The starting design was an 89-residue minibinder of three helices, modelled against a putative bacterial pterin-4-alpha-carbinolamine dehydratase. All structures and effects described here came from structure prediction rather than measurement, and may not reflect real binding.

Target sequence: MEKLNQQEIQAKMTELDPSWIIFGKFLHRELLFKNFVEAFSFITAVALLAEKANHHPNWNNAYNKVVIALSTHDADGITTKDFDLAKAIDKTALKYV

Starting binder sequence: SNLDSLVEILKRRVKQAADFFKWLLKNSGGGVSKDDVVEILKEIAKNTVKVIKEVFKDDDDDKELIEEVLKIFEELMKEAIKEIEEEES

This is the structural model for those sequences.
Amino acid sequence: MEKLNQQEIQAKMTELDPSWIIFGKFLHRELLFKNFVEAFSFITAVALLAEKANHHPNWNNAYNKVVIALSTHDADGITTKDFDLAKAIDKTALKYV
Amino acid sequence: SNLDSLVEILKRRVKQAADFFKWLLKNSGGGVSKDDVVEILKEIAKNTVKVIKEVFKDDDDDKELIEEVLKIFEELMKEAIKEIEEEES
């Protein structure tokens, strides 16, 4: 799978939550949840989504904060797999915001 | 199999939560009780089941798979809660 060029990325960024940014070779989003319970449940649901898609985020969590970075290692950049997972993340996050 | 990989994710998630709250019990200086931890873990289980059901509600092809994932998650959480209830500080 080939990485997307800059024009393709900019077009697809309009389909995501406005808090997604480009950071180097990553799509990057920070999410703040009401509490630890909601952050945990979000991460667990997203981990299942990622496993079914065979495409996994780089992420970390501290209490109610989740930081997500998406990239396709084999393409050395951002691909449609990253955008597909970002859309699923946005849909999951809408249940909390 | 698809189920096996999803179950491994659940085992890691449950272990991470259980280990964190065991650590908190030992390191809070009495600020967090065993009852507090049990209540939080029960709320985690309830909320996580709710979120997973909503996220996968339209996945007709994997409906039975997700139902089994949820059953296993609930069993893992019940076991973790029981272990903490029996934990010596």

The binder laid its first two helices over a helical, largely hydrophobic face of the target. In the first helix, Leu6, Ile9 and Leu10 gathered around target Leu48, while Arg13, Ala17 and Phe21 followed the surface toward target Phe40 and Phe36. The second helix ran back from Ile44, beside those phenylalanines, to Phe56, on target Leu48 and Leu49. Asn47 and Thr48 hydrogen-bonded to target Ser41. At the edge, Glu54 formed a salt bridge with target Lys95, and the loop residues Asp59 and Asp62 did so with target Lys52.

Each trial applied replacements to the template, meaning the best design up to that point, and was compared with it. Residues belong to the binder unless identified as the target's.

Once Ala17Ser and Phe56Glu were introduced in trial 1, the design was predicted to bind much more weakly. No reliable bound arrangement emerged. Ala17 had rested on target Phe40, and Phe56 had covered target Leu48, Leu49 and Lys52. Both replacements put polar groups where nonpolar contacts had been, and a carboxylate against leucines was plausibly the costlier.

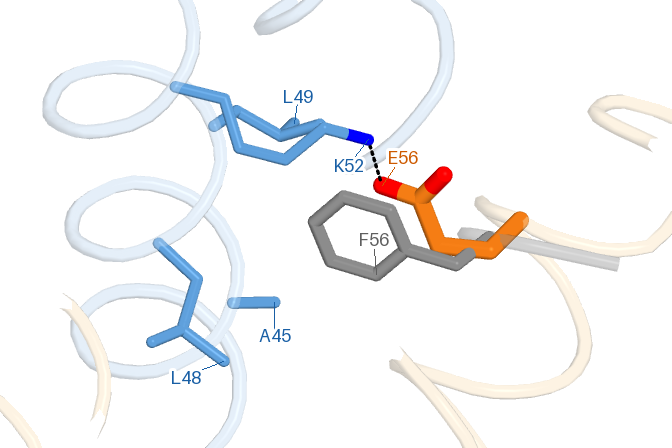
Phe56Glu is shown beside target Leu48, Leu49 and Lys52, with the old side chain gray, the new one orange and target residues blue. Throughout, dashed lines are the polar contacts of just the one model drawn; some don't hold up in repeat predictions, and the text doesn't count them.

In trial 2, Leu6Phe, Leu10Tyr, Ile44Glu and Glu54Trp greatly weakened predicted binding. The binder could not be placed with confidence, so any explanation rested on the old contacts. Ile44 had sat among target Phe36, Val37 and Phe40, a poor setting for a charge. The aromatic rings may also have crowded target Leu48, and tryptophan could not form a salt bridge with target Lys95.

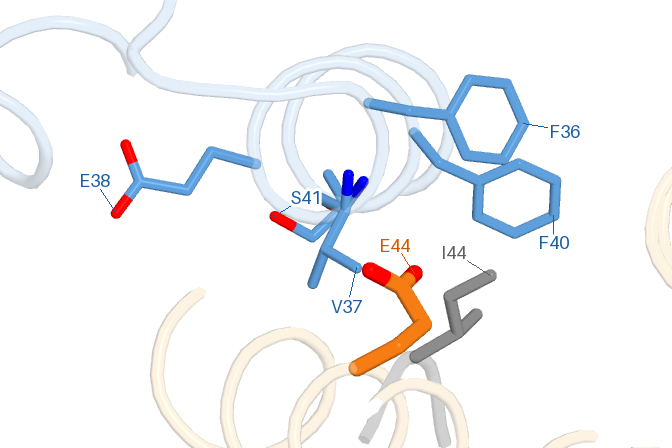
Ile44Glu is shown with target Phe36, Val37 and Phe40.

Arg13Tyr, Thr48Leu, Val51Ile and Glu54Asp, in trial 3, appeared to impair modelled binding severely. The position of the binder was again uncertain. Arg13 had laid its long chain across target Phe40 and Ile43 and hydrogen-bonded to target Thr44, a combination that a rigid tyrosine might not reproduce. Leucine also lacked the hydroxyl that Thr48 had offered target Ser41.

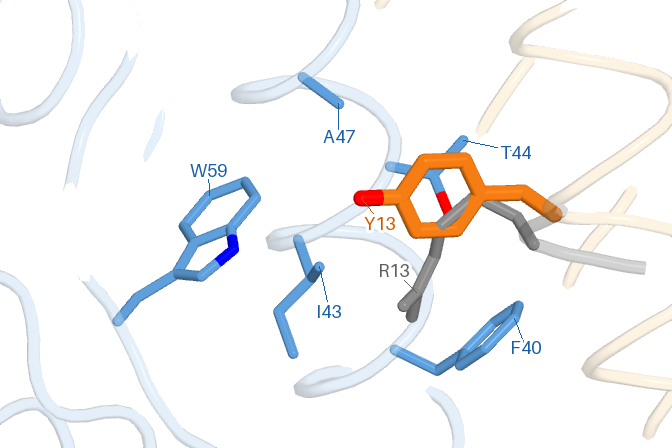
Arg13Tyr is shown with target Phe40, Ile43 and Thr44.

With Glu54Gln and Val69Phe in trial 4, the design became a much weaker binder in the prediction. Gln54 still touched target Lys95 but, being neutral, formed no salt bridge. In the third helix, Phe69 pressed on target Leu48, which valine had only grazed, and Phe73 reached target Phe40. However, Arg13 lost its hold on target Thr44, and Ile9 left target Ala47. The added bulk may have displaced the first helix, though its effect could not be separated from that of the lost charge.

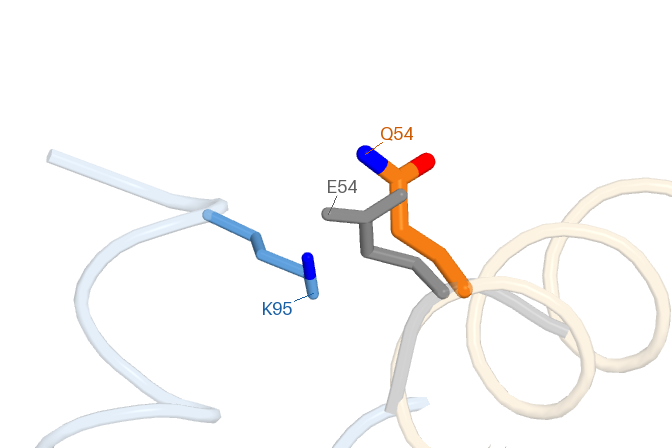
Glu54Gln is shown with target Lys95.

In trial 5, Arg13Leu and Glu87Val weakened computed binding. Leu13 kept contact with target Phe40 and Thr44, but neither reached target Ile43 nor made the hydrogen bond to Thr44. New contacts from Val69 and Phe73 did not compensate. Position 87 had no steady contact with the target in either form, which made the loss of arginine the likelier cause.

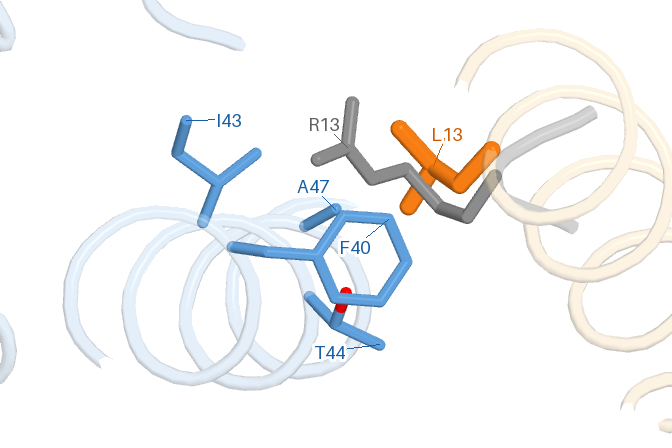
Arg13Leu is shown with target Phe40, Ile43 and Thr44.

Trial 6 combined Leu10His, Glu43Met, Ile52Trp and Glu54Trp, which appeared to damage predicted binding badly. The model found no dependable placement. Ile52 had fitted against target Ala45 and Leu48 in the middle of the interface, where tryptophan was probably too large. Histidine also brought polarity to a position facing target Leu48, and the acid opposite target Lys95 was gone.

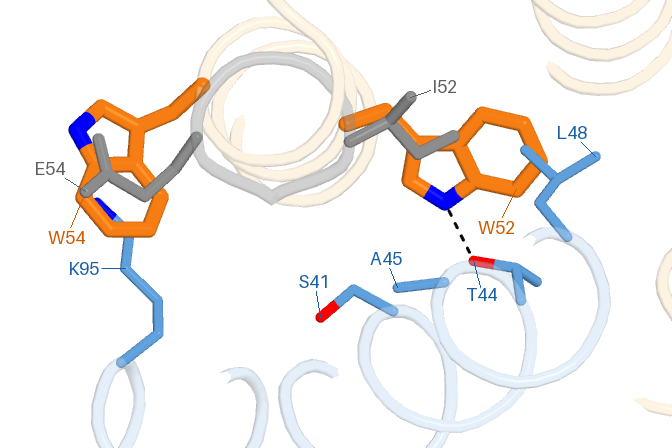
Ile52Trp and Glu54Trp are shown with target Ala45, Leu48 and Lys95.

Once trial 7 had introduced Leu6Met and Phe56Tyr, the binder was expected to hold the target less tightly. Met6 retained target Leu48 but not Glu51. Tyr56 only brushed target Leu48, Leu49 and Lys52, and the Glu54 salt bridge disappeared. Although tyrosine adds just a hydroxyl, accommodating that group may have lifted the ring from the hydrophobic surface.

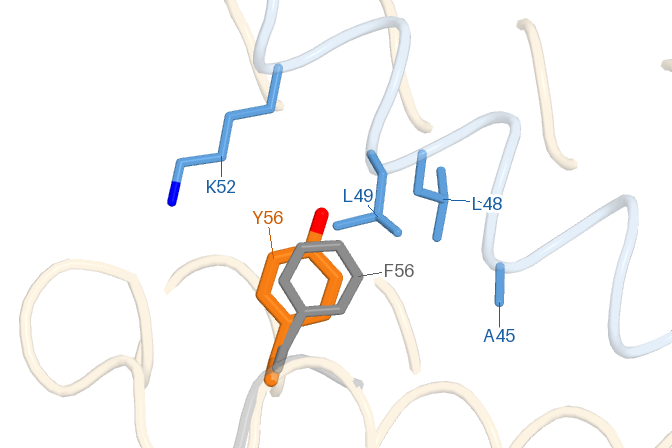
Phe56Tyr is shown with target Leu48, Leu49 and Lys52.

In trial 8, Phe21Tyr and Asn47Leu left predicted binding essentially unchanged. Tyr21 lay on target Phe36 as phenylalanine had. Leu47 spread over target Val37, Glu38 and Ser41, while the hydrogen bonds from positions 47 and 48 to target Ser41 were lost. Extra packing may have offset the missing polar contacts. The starting design remained the template.

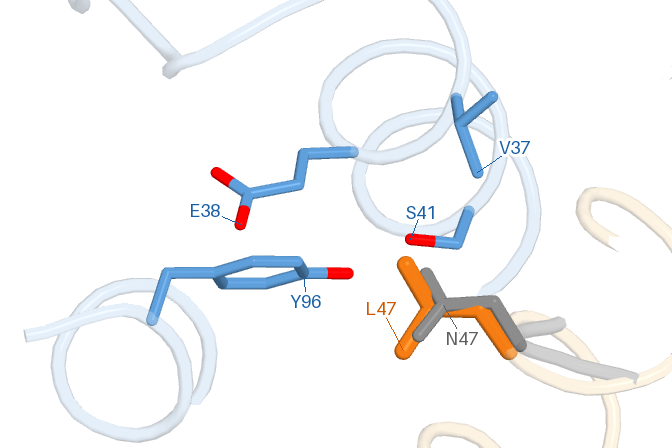
Asn47Leu is shown with target Val37, Glu38 and Ser41.

Leu6Lys, Arg13His, Glu43Leu and Val55Thr appeared to impair computed binding in trial 9. His13 preserved the kinds of contact arginine had made, including the hydrogen bond to target Thr44, and Leu43 stayed on target Val37. The visible losses lay elsewhere: Lys6 missed target Glu51 despite their opposite charges, Thr55 traded target Thr92 for Ala45, and Phe56 left target Lys52. Polar side chains at 6 and 55 may have suited the neighboring target leucines poorly.

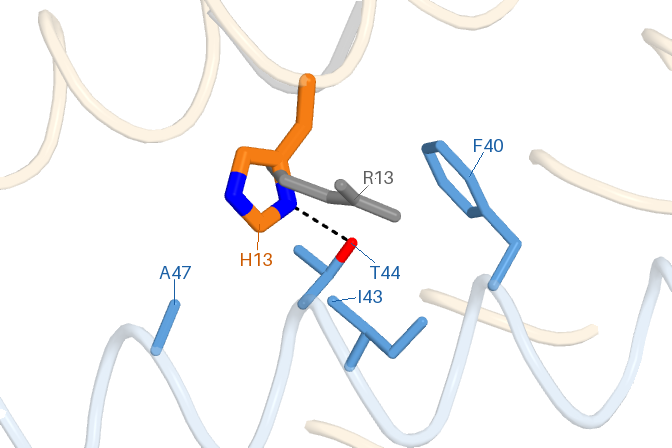
Arg13His is shown with target Phe40, Ile43 and Thr44.

After Ser5Gly, Leu6Glu, Arg13Asn and Phe56Asn were made in trial 10, the design was a weaker binder in the model. Gly5 could not keep serine's hydrogen bond to target Glu51, and Glu6 brought a like charge close to that residue. Asn13 still hydrogen-bonded to target Thr44 but no longer reached target Ile43, and Asn56 made only glancing contact with target Leu49. Charge repulsion and reduced hydrophobic cover probably both contributed.

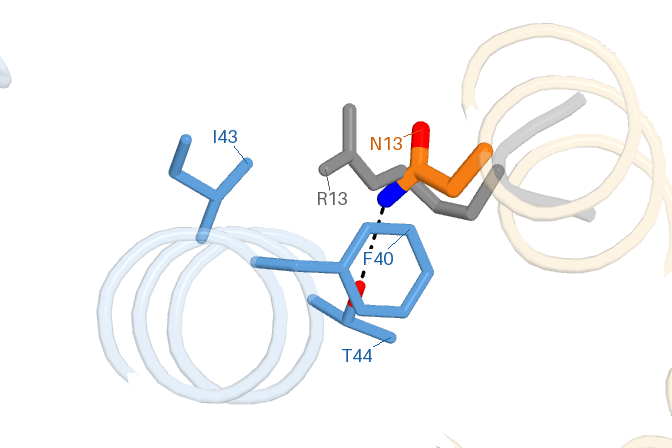
Arg13Asn is shown with target Phe40, Ile43 and Thr44.

In trial 11, Asn2Leu, Ile9Val, Phe20Tyr and Ile40Thr strengthened predicted binding. Leu2 lay against target Lys52, where asparagine had made no steady contact; a lysine's hydrocarbon stem can serve as a nonpolar surface. Val9 kept isoleucine's contacts with target Ala47, Leu48 and Glu51, while Tyr20 and Thr40 only skimmed target Phe36 and Val37, respectively. Val69 settled onto target Leu48, although Ser5 lost its hydrogen bond and Phe56 left target Lys52. The extended packing was a plausible source of the gain, but no replacement was tested alone. All four were carried into the new template.

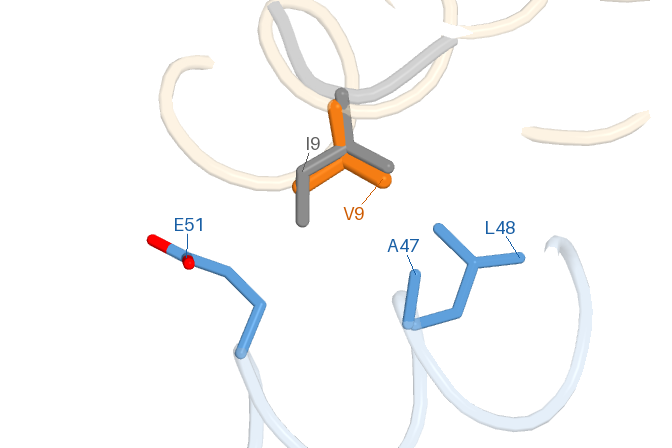
Ile9Val is shown with target Ala47, Leu48 and Glu51.

Ser5Tyr, Val9Glu, Arg13Asp and Phe56Leu, in trial 12, appeared to undermine modelled binding heavily. No trustworthy complex was obtained. Val9 had lain against target Leu48 and Glu51, so glutamate risked both burial and repulsion. Aspartate at 13 offered a short, charged side chain where arginine had stretched across target Phe40 and Ile43.

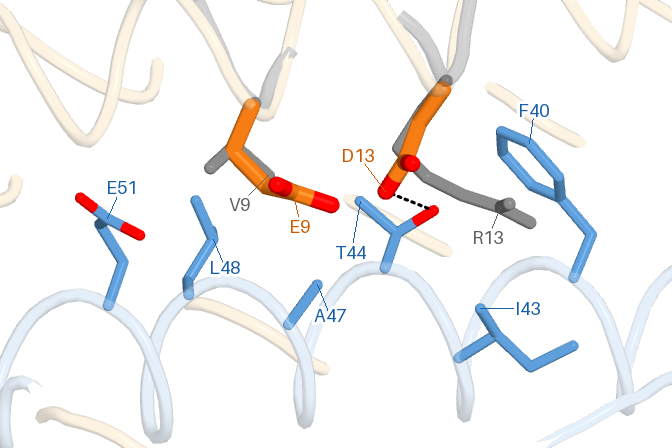
Arg13Asp and Val9Glu are shown with target Phe40, Ile43, Thr44, Ala47, Leu48 and Glu51.

Once Glu43Trp, Asn47Leu, Thr48Met and Ile52Thr were introduced in trial 13, predicted affinity fell sharply. Trp43 stayed on target Val37, and Leu47 extended to target Tyr96, but positions 47 and 48 no longer hydrogen-bonded to target Ser41. Thr52 scarcely reached target Ala45 and Leu48, and Ile44 left target Phe36. Since trial 8 had tolerated Asn47Leu and the loss of those hydrogen bonds, poorer central packing around 48 and 52 seemed the better explanation.

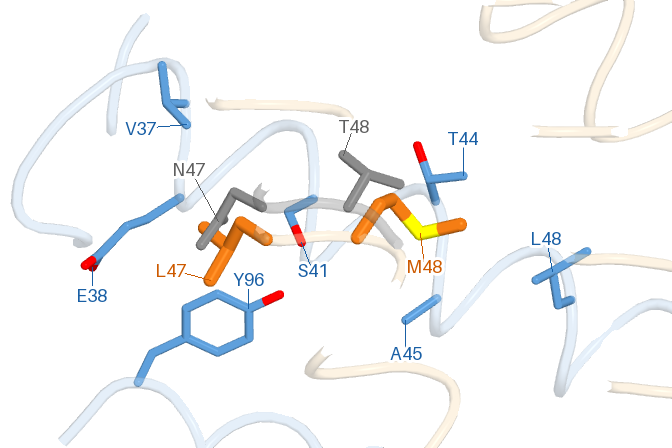
Asn47Leu and Thr48Met are shown with target Val37, Glu38, Ser41 and Thr44.

In trial 14, Ile44Met and Val51Leu strengthened computed binding. Met44 maintained the contacts with target Phe36, Val37 and Phe40. Leu51 kept valine's contacts with target Ser41 and Tyr96 and also reached target Ala45, Thr92 and Lys95, suggesting that it filled space valine had left open. Phe73 came onto target Phe40, while Asn47 lost a hydrogen bond it had acquired with target Glu38. Leucine made the more visible difference, though the pair was only tested together. Both replacements joined the template.

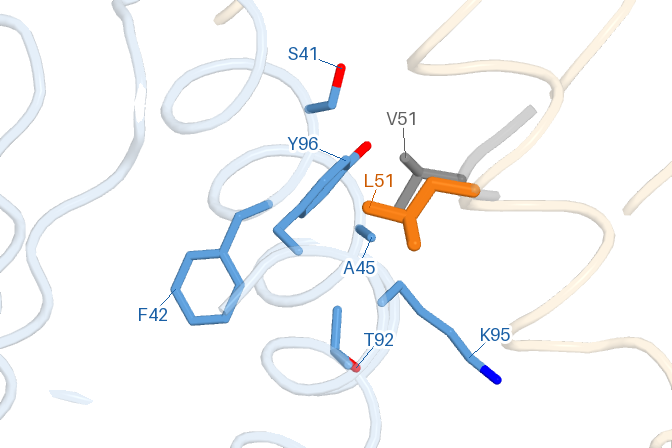
Val51Leu is shown with target Ser41, Ala45, Thr92, Lys95 and Tyr96.

Leu10His and Phe21Tyr appeared to impair predicted binding greatly in trial 15. Tyr21 remained on target Phe36. His10 touched target Thr44 as well as Leu48, but Val69 lost target Leu48. Phe21Tyr had been tolerated in trial 8, albeit with a different partner and template, so suspicion fell on histidine. Its polar ring probably fitted poorly in the hydrophobic cluster around target Leu48.

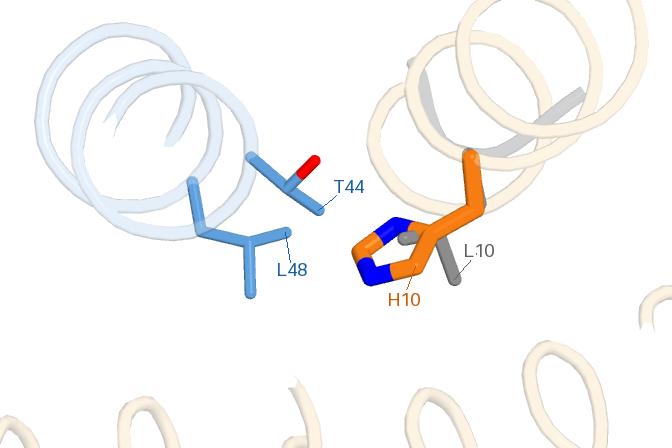
Leu10His is shown with target Thr44 and Leu48.

With Leu2Val, Leu6Gln, Val9Ile and Asn47Ser in trial 16, the design was expected to be a far weaker binder. Val2 lost target Lys52, and the restored Ile9 did not pack against target Leu48. Gln6 gained a hydrogen bond to the backbone of that leucine but left target Glu51, while Ser47 exchanged contact with target Val37 for a hydrogen bond to target Ser41. The new polar bonds apparently could not repay the lost packing.

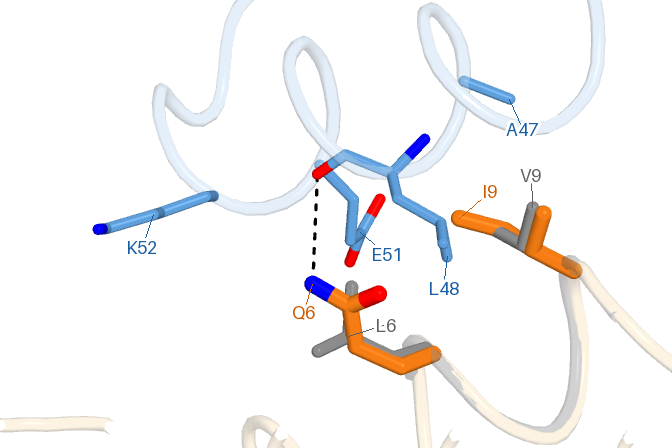
Val9Ile and Leu6Gln are shown with target Ala47, Leu48 and Glu51.

In trial 17, Leu10Phe, Phe21Asp, Leu51Phe and Val55Leu greatly weakened modelled binding. Asp21 gave up target Phe36. Leu55 kept valine's partners, Phe51 lost target Ser41, and Phe10 added target Thr44. Around target Leu48, Ile66 moved in as Val9 and Val69 lost contact. Larger side chains may have disturbed a close fit, just as the aromatic contact at the end of the first helix was removed.

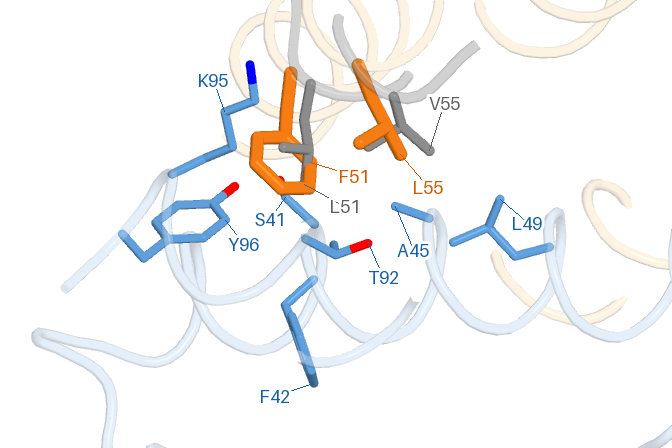
Leu51Phe and Val55Leu are shown with target Ala45, Leu49, Thr92, Lys95 and Tyr96.

Trial 18 brought Leu6Ile, Phe21Met, Glu54Gln and Phe73Tyr, which appeared to impair computed binding. Ile6 and Met21 kept their predecessors' partners, but Val9 drew away from target Ala47 and Leu48. Gln54 lost the salt bridge and most of its contact with target Lys95, and Tyr73 only grazed target Phe40. The decline may have been the sum of these scattered losses.

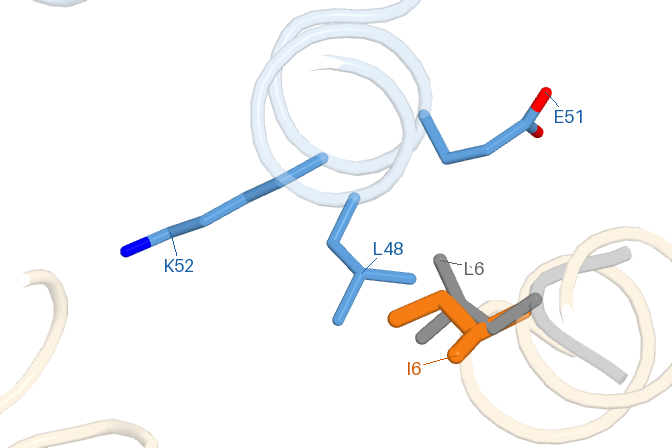
Leu6Ile is shown with target Leu48, Glu51 and Lys52.

Once Leu6Ile and Asn47Ile were introduced in trial 19, the design became a weaker binder by prediction. Ile47 made only faint contact with target Val37 and Ser41. Ile6 retained its partners, yet Ser5 left target Glu51 and Val9 left target Ala47, as in trial 18, and Leu2 shifted from target Lys52 to Glu51. The recurrence suggested that isoleucine's branch near the backbone altered the seating of the first helix.

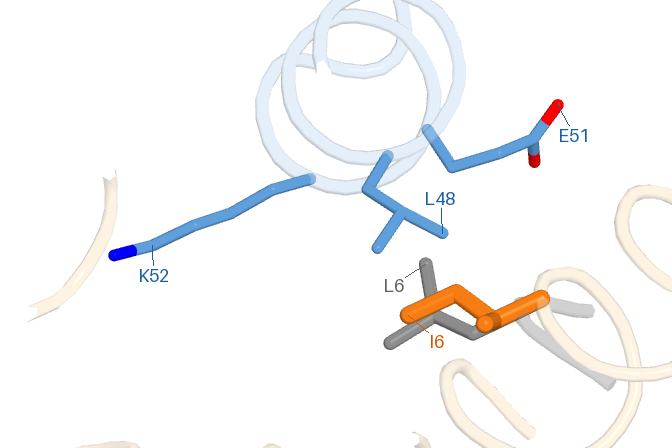
Leu6Ile is shown beside target Leu48 and Glu51.

The best design overall came from trial 14 and carried Asn2Leu, Ile9Val, Phe20Tyr, Ile40Thr, Ile44Met and Val51Leu. It was predicted to bind better than the starting design, with a confidently modelled interface.

Final binder sequence: SLLDSLVEVLKRRVKQAADYFKWLLKNSGGGVSKDDVVETLKEMAKNTVKLIKEVFKDDDDDKELIEEVLKIFEELMKEAIKEIEEEES

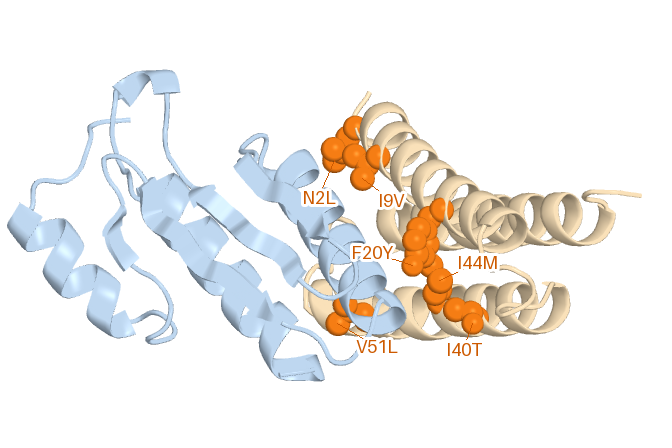
The final complex is shown with the target pale blue, the binder pale orange and the side chains that differ from the start as orange spheres.

Because replacements always came in groups, the preferences at individual positions remained inferences. The predictions favored closely fitted nonpolar side chains around target Leu48 and Leu49: leucine at 6 and 10, valine at 9 and 55, isoleucine at 52 and phenylalanine at 56. They also favored Leu2 along target Lys52, and Leu51 between target Ala45, Thr92 and Tyr96. Target Phe36 and Phe40 were best served by Met44, Ala17 and an aromatic ring at 21. The preferred polar residues were the long Arg13 across target Phe40, Ile43 and Thr44, the small Thr48 at target Ser41, and Glu54 opposite target Lys95. Asp59 and Asp62 paired with target Lys52 but were never varied.

The predictions argued against charged or polar groups on the hydrophobic patches, acids near target Glu51, and bulky rings at 10, 51 or 52. Added contacts were no guarantee of progress, since those from Val69 and Phe73 also appeared in designs predicted to be weaker. The favored designs extended the packing while leaving the central fit intact.